# An antibody Fv against an OmpA family protein

Near the end of one helix in an OmpA family protein from Alphaproteobacteria sits a glycine. With no side chain to shield it, this residue lets a partner come right up to the backbone, and the antibody Fv studied here covers it with its VH domain.

Target sequence: MRVGFDSGSAKLGPQASQQLKRIAEGMSKDEQLRLQLLAYAGGTSETASQARRLSLSRALAARSYLIGEGVRSTRIDVRALGNKSEGGPPDRIDIIITKR

Starting Fv: VH: EVQLVESGAEVKKPGASVKVSCKASGYTFTKYFIHWVRQAPGQRLEWMGWINPGTGYTKYSQKFQDRVTITRDTSASTAYMELSSLRSEDTAIYYCARSEREPSKGGYYLPLAALDYWGQGTLVTVSS VL: QSALTQPASVSGSPGQSITISCTGTSSDVGLLDFVSWFQQHPGKAPKLMLYDVSERPSGVSSRFSGSKSGNTASLTISGLQAEDEADYYCSSVTADADLVFGGGTKLTVL

In silico complex, binder last:
């Protein structure tokens, strides 16, 4: 699942918030589920550190939202990948649901 | 119009507990977090915790987690904060405040830090 | 648990502009995208002046503006007026969904 962001922003829009809320609802029904948030931000090789910081902000905003909806922090892993996207929209979070 | 109305002032002895209420009106109670924030005389604002009234889930400041309990009654649109094992340094004004849980109209999620409406504050005095 | 640092006091004359800073640590950088500012007059509840760094709630004067650079968020008050004399607090949310306040800044209008 992909959650999009406006360029240069870590703010969650209404569509992003609804996607995260539905994930949180699913997480409450199965305690074995875990989330990995892979965050990206657009940029060049010259702005790579800025992209990494912005991608971290995005991951942390999404994590904070999920905790506010009742997902325990220990069930959420984040990775700030900056401008290292291998395709797709450069300003996004990829959400991976796993069972452990 | 949005209002948060808190219960009246309290005078307590050390070791007692206090429970402050915060009645919300003018909005959908379950769509906003309720935070509790205190301020001792002449001191800074100090966050105690929040409740998600839709789920009942709470988060507490590490400083208060052993002594604070935040609850709600959705049918009464009311949040409660109970602080136990009171000490003289707990003398403070206790505020409730809301923050948007759902995205606002116009697109962007408002973060938990946007406390847009506050109660009038409840003075709790702890003295021997 | 104050991760946000503010100056204890600032002062200015009527009509001037002043700026109040709110500085986080490097681990707090992303959290400064969600900074709010509150004005508190003596004996009153705080009032939200800005949220999300620079957004003004309805009814807040455009004399209040906000910005962020690096690890520092700033509140700027232009056209300073006597009624602006108050305590000002910044706040943000942590990655663990805790709310954090700065220590507060007393603004004096001379």

The structures are computed, and every effect on binding is a prediction drawn from them rather than a measurement. Numbering runs sequentially along each chain instead of following an antibody scheme. Antibody residues carry the label VH or VL, and unlabeled residues belong to the target.

The glycine is Gly68. In the starting design, VH Phe33 and VH Trp50 lie against it, VH Asn52 hydrogen-bonds to its backbone, and VH Tyr57 covers nearby Gly70. CDR-H3 forms salt bridges with Glu69 and Lys21 and reaches the loop around Leu12, while CDR-L3 meets Leu60, Arg63 and Ile67. Each mutant is made from, and compared with, the best design so far, called the incumbent.

## VH Trp50Tyr

Predicted binding is reduced by VH Trp50Tyr. In CDR-H2, the tryptophan rests against Gly68, whereas the tyrosine only grazes Ile67 and Gly68. VH Asn52 gains a hydrogen bond to Glu69 and VL Leu32 reaches Ser57, but VL Ala95 loses contact with Leu60. The broad indole probably covers the flat surface at the glycine better than a single ring can.

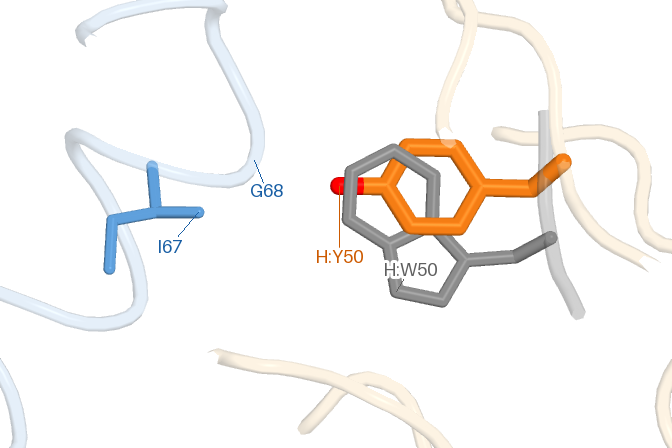
VH Trp50Tyr beside Ile67 and Gly68, with the old side chain in gray, the new one in orange and target residues in blue. Each close-up shows one of several predicted models, with close polar atoms joined by dashes; the text goes by what most predictions agree on, which may be fewer bonds.

## VL Ala95Phe

VL Ala95Phe leaves predicted binding essentially unchanged. Both residues touch Leu60 from CDR-L3, and both hydrogen-bond to Arg63 through their backbone. The ring finds no new partner, which suggests that extra hydrophobic bulk has little to offer here. The starting design remains the incumbent.

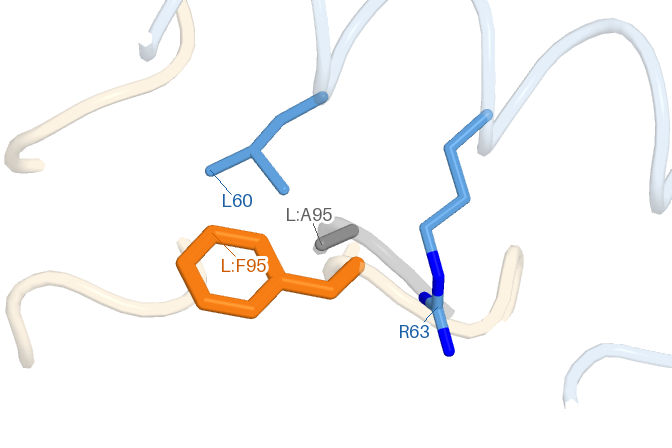
VL Ala95Phe with target residues Leu60 and Arg63.

## VH Gly107Leu

The VH Gly107Leu mutant ranks worse. This CDR-H3 glycine skims Leu12, Gly13 and Pro14, and leucine makes only faint contact with the latter two. Elsewhere, VL Leu32 gains a contact with Ser57. These small differences do not explain the predicted loss.

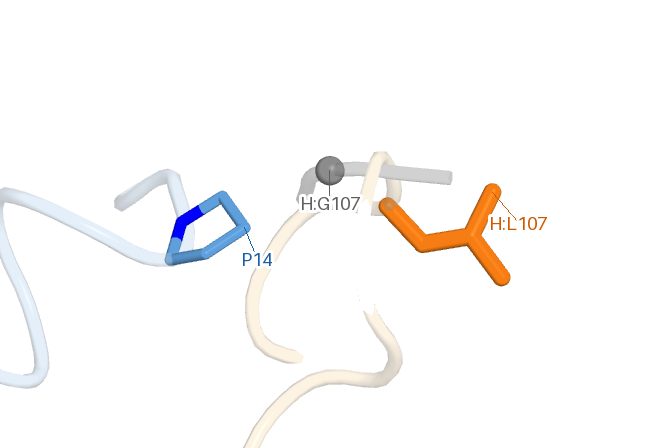
VH Gly107Leu near target Pro14.

## VH Asn52Asp and VH Tyr57Lys

Together, VH Asn52Asp and VH Tyr57Lys bring a large predicted loss. The original CDR-H2 residues supply the hydrogen bond to the Gly68 backbone and the cover over Gly70. The mutant cannot be placed reliably on the target, so its contacts are unknown. Aspartate lacks the amide hydrogens that asparagine can donate to a carbonyl, and lysine lacks a flat ring. Either change could be responsible.

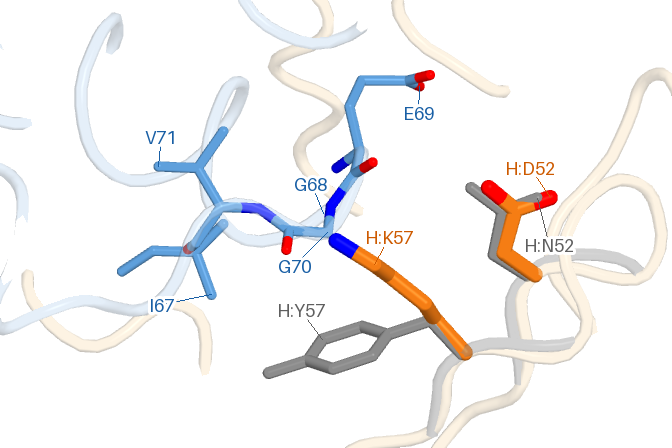
VH Asn52Asp and VH Tyr57Lys, laid onto the earlier design's pose beside the target stretch from Ile67 to Val71.

## VH Asn52Phe

With VH Asn52Phe alone, the design ranks far worse, and again no dependable binding arrangement emerges. Phenylalanine cannot reproduce the side-chain hydrogen bond to Gly68, and it needs much more room. The position appears to suit a small polar group that can meet the exposed backbone.

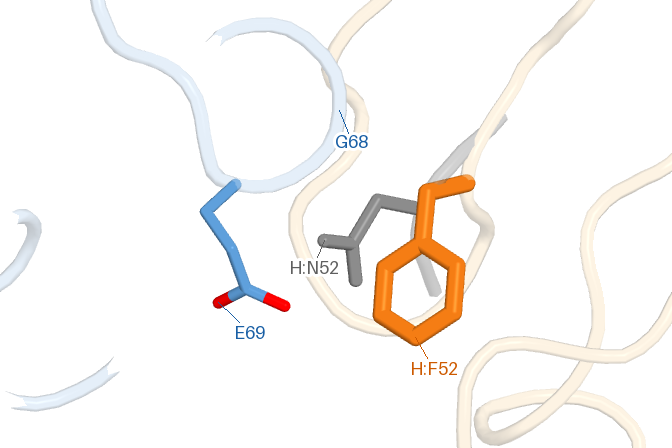
VH Asn52Phe with target residues Gly68 and Glu69.

## VH Gly107Val

VH Gly107Val produces no clear predicted gain or loss. The glycine's light contact with Leu12, Gly13 and Pro14 narrows to a brush against Pro14. VH Tyr109 now reaches Ser17, and the VL Thr94 backbone hydrogen-bonds to Ser64, but the ranking stays level and the incumbent stands. Since valine is tolerated, the earlier leucine result cannot mean that only glycine fits.

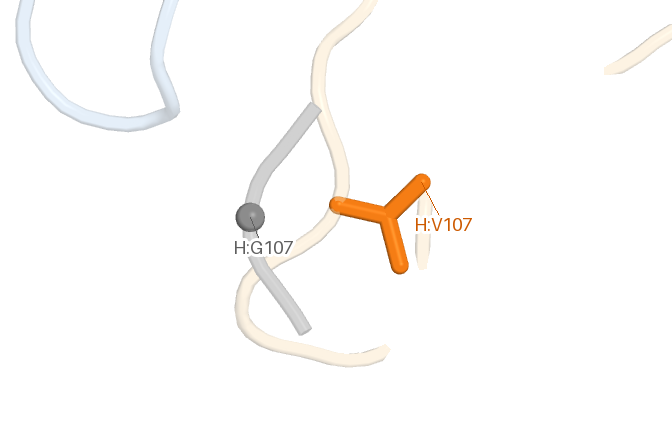
VH Gly107Val, with the old binder laid onto the new pose and no target residue close enough to draw.

## VH Thr55Asp

Predicted binding is sharply reduced by VH Thr55Asp. The threonine sits in CDR-H2, just within reach of Glu69, and the mutant has no trustworthy pose. A likely cause is repulsion between the new carboxylate and that of Glu69. Even a position with little contact can matter when it brings like charges together.

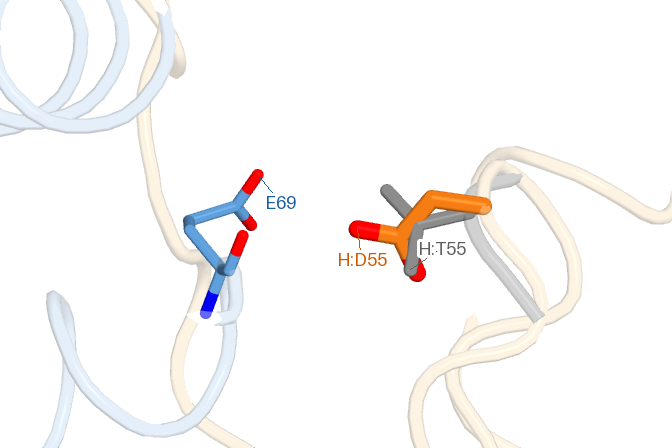
VH Thr55Asp, laid onto the earlier design's pose next to target Glu69.

## VH Tyr57Gln

A large predicted loss follows VH Tyr57Gln. The tyrosine lies over Gly70 in the loop just beyond the helix, and with glutamine the docking becomes uncertain. A flexible polar chain is presumably a poor substitute for a rigid ring against this exposed backbone. Removing the tyrosine is thus costly even when VH Asn52 is intact.

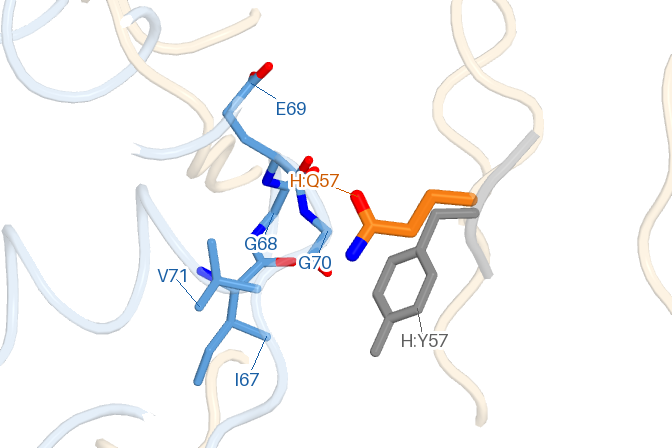
VH Tyr57Gln, laid onto the earlier design's pose alongside target residues Ile67 through Val71.

## VL Asp96Tyr

The VL Asp96Tyr mutant ranks about level with the incumbent. Aspartate in CDR-L3 forms a salt bridge with Arg63, while tyrosine lies against Arg63 and Ser73. Aromatic rings pair well with arginine, so the new packing may offset the lost charge pair. The aspartate is kept.

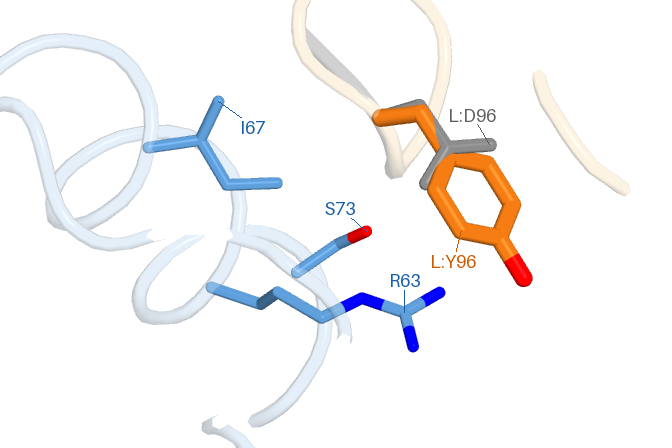
VL Asp96Tyr among target residues Arg63, Ile67 and Ser73.

## VL Gly30Leu

VL Gly30Leu gives a predicted gain and becomes the incumbent. Neither glycine nor leucine at this CDR-L1 position touches the target consistently, so direct contacts do not account for the result. Leucine allows fewer backbone conformations and might steady the loop, though that is conjecture.

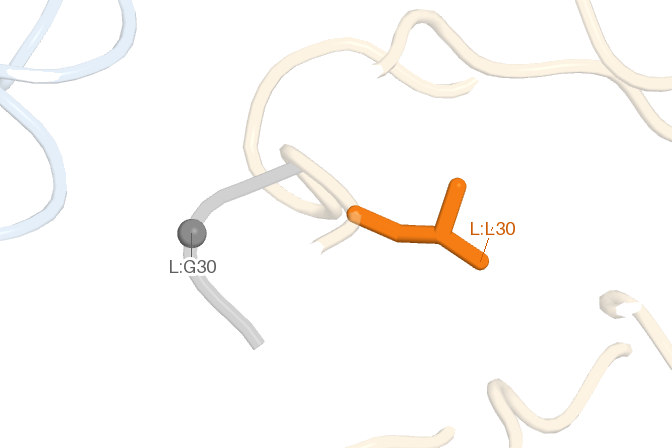
VL Gly30Leu, with the old binder laid onto the new pose and no target residue near enough to show.

## VH Thr55Ile and VH Tyr109Thr

Predicted binding is improved by the combination of VH Thr55Ile and VH Tyr109Thr. Isoleucine settles against Glu69, which threonine only skimmed. It may be using the glutamate's methylene groups while avoiding the repulsion proposed for aspartate.

In CDR-H3, the tyrosine had lain against Leu12 and Tyr65 and made a main-chain hydrogen bond with Leu12. Its threonine replacement only brushes Leu12 in this model. The pair therefore ranks better despite giving up aromatic contact, although neither substitution can be credited separately. Both pass into the new incumbent.

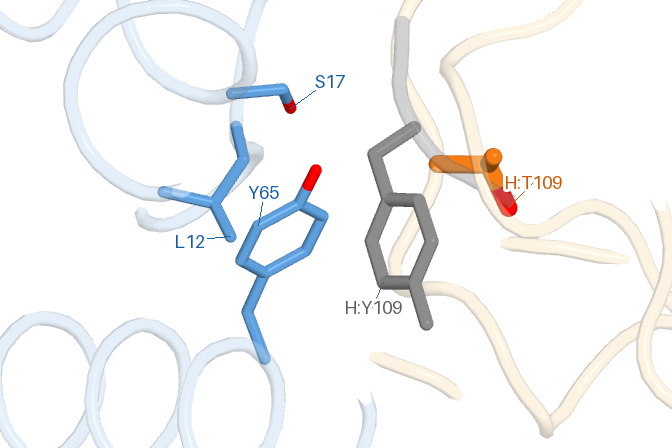
VH Tyr109Thr with target residues Leu12, Ser17 and Tyr65.

## VH Tyr108Trp and VH Leu112Pro

The mutant carrying VH Tyr108Trp and VH Leu112Pro ranks worse. In the incumbent, the tyrosine hydrogen-bonds to Asp6 and lies along Lys11, Leu12 and Gly13. Tryptophan, which has no hydroxyl, keeps only the Gly13 contact. Proline also gives up the leucine's slight touch on Ser64 and constrains the CDR-H3 backbone. Either the lost contacts or an altered loop could underlie the predicted loss.

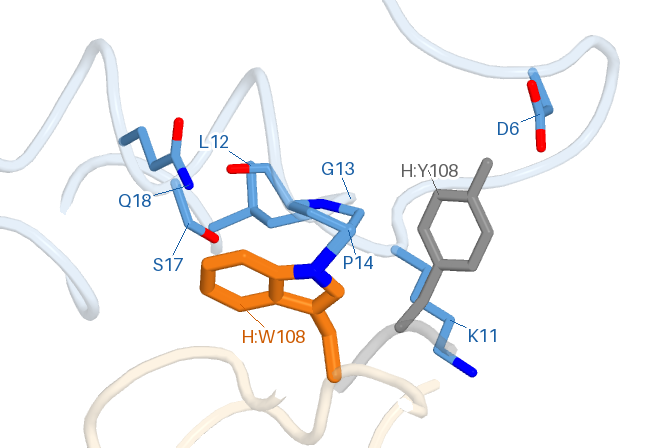
VH Tyr108Trp amid target residues including Asp6, Lys11, Leu12 and Gly13.

## VH Asn52Leu and VH Tyr108Ile

Pairing VH Asn52Leu with VH Tyr108Ile causes a large predicted loss. Leucine forfeits the hydrogen bond to Gly68 and finds no lasting contact. Isoleucine meets Ala61 in place of Asp6 and the Lys11–Gly13 loop, and the Fv shifts on the target. The salt bridges from VH Glu102 to Lys21 and from VL Glu55 to Lys11 disappear, as does a hydrogen bond from VL Asp33 to Ser57.

Blame cannot be divided between the substitutions, but the result agrees with the other replacements of VH Asn52, none of which can donate its side-chain hydrogen bond.

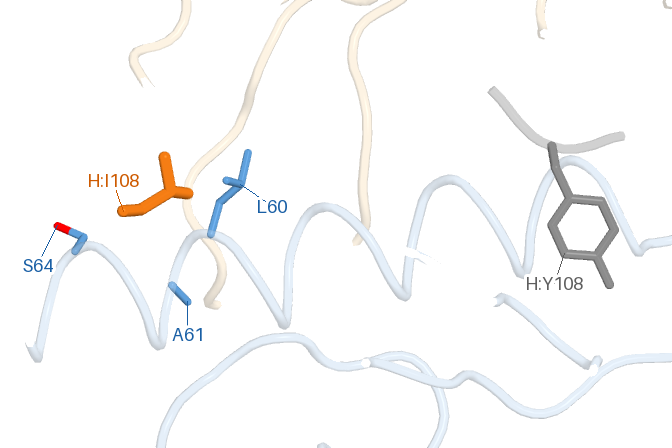
VH Tyr108Ile near target Leu60, Ala61 and Ser64, with the old binder laid onto the new pose.

## VH Leu110Trp

Predicted binding is about the same after VH Leu110Trp. The CDR-H3 leucine rests on Ser64. Tryptophan keeps that contact, adds a hydrogen bond to the serine and extends to Tyr65. There is evidently room for the ring in the model, yet the added contacts bring no net advantage, and leucine stays.

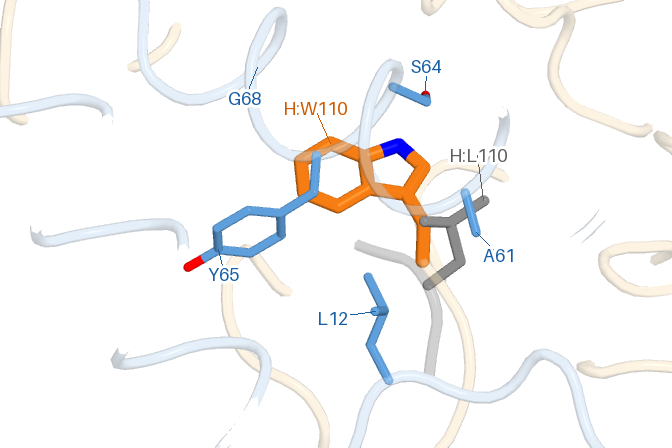
VH Leu110Trp with surrounding target residues, including Ala61, Ser64 and Tyr65.

## VL Ala95Gly

VL Ala95Gly ranks better and is carried into the incumbent. Glycine keeps the backbone hydrogen bond to Arg63 but loses the contact with Leu60, and the salt bridge between VL Glu55 and Lys11 also goes. Lost contacts do not explain a predicted gain, though glycine may let CDR-L3 adopt a more comfortable shape. Taken with the neutral phenylalanine result, this suggests that the main chain matters more here than the side chain.

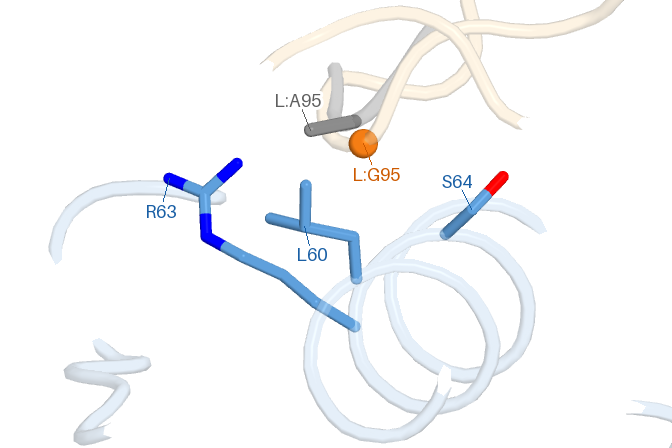
VL Ala95Gly beside target residues Leu60, Arg63 and Ser64.

## VH Gly107His

VH Gly107His leaves the ranking much as it was, and the incumbent is retained. In this background, neither residue keeps up any contact with the target. Leucine, valine and histidine have each brought no improvement, consistent with a position at the fringe of the interface.

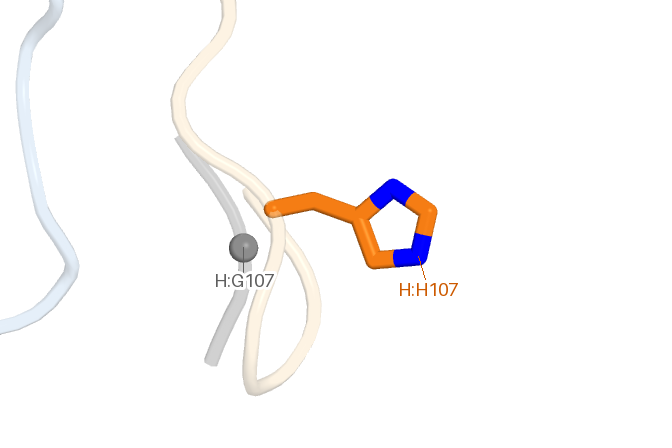
VH Gly107His, with no target residue close enough to be drawn.

## The resulting design

The best design overall combines VH Thr55Ile, VH Tyr109Thr, VL Gly30Leu and VL Ala95Gly. It ranks far better than the starting Fv, and its interface is predicted with confidence.

Final Fv: VH: EVQLVESGAEVKKPGASVKVSCKASGYTFTKYFIHWVRQAPGQRLEWMGWINPGIGYTKYSQKFQDRVTITRDTSASTAYMELSSLRSEDTAIYYCARSEREPSKGGYTLPLAALDYWGQGTLVTVSS VL: QSALTQPASVSGSPGQSITISCTGTSSDVLLLDFVSWFQQHPGKAPKLMLYDVSERPSGVSSRFSGSKSGNTASLTISGLQAEDEADYYCSSVTGDADLVFGGGTKLTVL

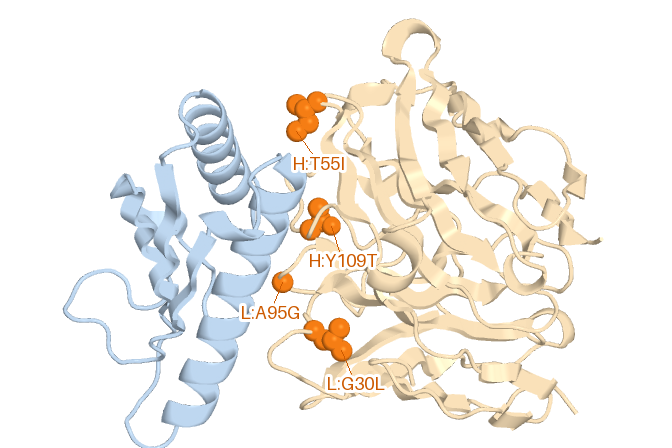
The whole final complex, with the target in pale blue, the binder in pale orange and the side chains that differ from the start as orange spheres.

## What this target wants from a binder

The predictions most clearly favor broad aromatic rings and a small hydrogen-bond donor around Ile67, Gly68 and Gly70. VH Trp50, VH Asn52 and VH Tyr57 fill those roles, alongside the untested VH Phe33. Beside Glu69, the models accept neutral threonine or isoleucine at VH position 55.

Other contacts spread across the site. In the final model, VH Arg101 pairs with Glu69, despite lying near the like charge of Lys21, and VH Glu102 pairs with Lys21. Neither was varied. VH Tyr108 rests on Gly13 and seems worth keeping, though it was never changed alone. VH Thr109 shows the main-chain hydrogen bond to Leu12 that tyrosine once made, so that bond needs no ring.

Along the helix, VH Leu110, VL Leu31 and VL Phe34 provide hydrophobic cover around Ala61. CDR-L3 offers backbone hydrogen bonds to Arg63 and Ser64, with glycine favored at VL position 95 and either aspartate or tyrosine acceptable at VL position 96. Leucine is favored at VL position 30, apparently for an indirect reason.

The predictions argue against shrinking or removing the CDR-H2 rings, replacing VH Asn52, or placing an acid next to Glu69. They give no reward for the extra bulk tried at VH positions 107 and 110 or VL position 95.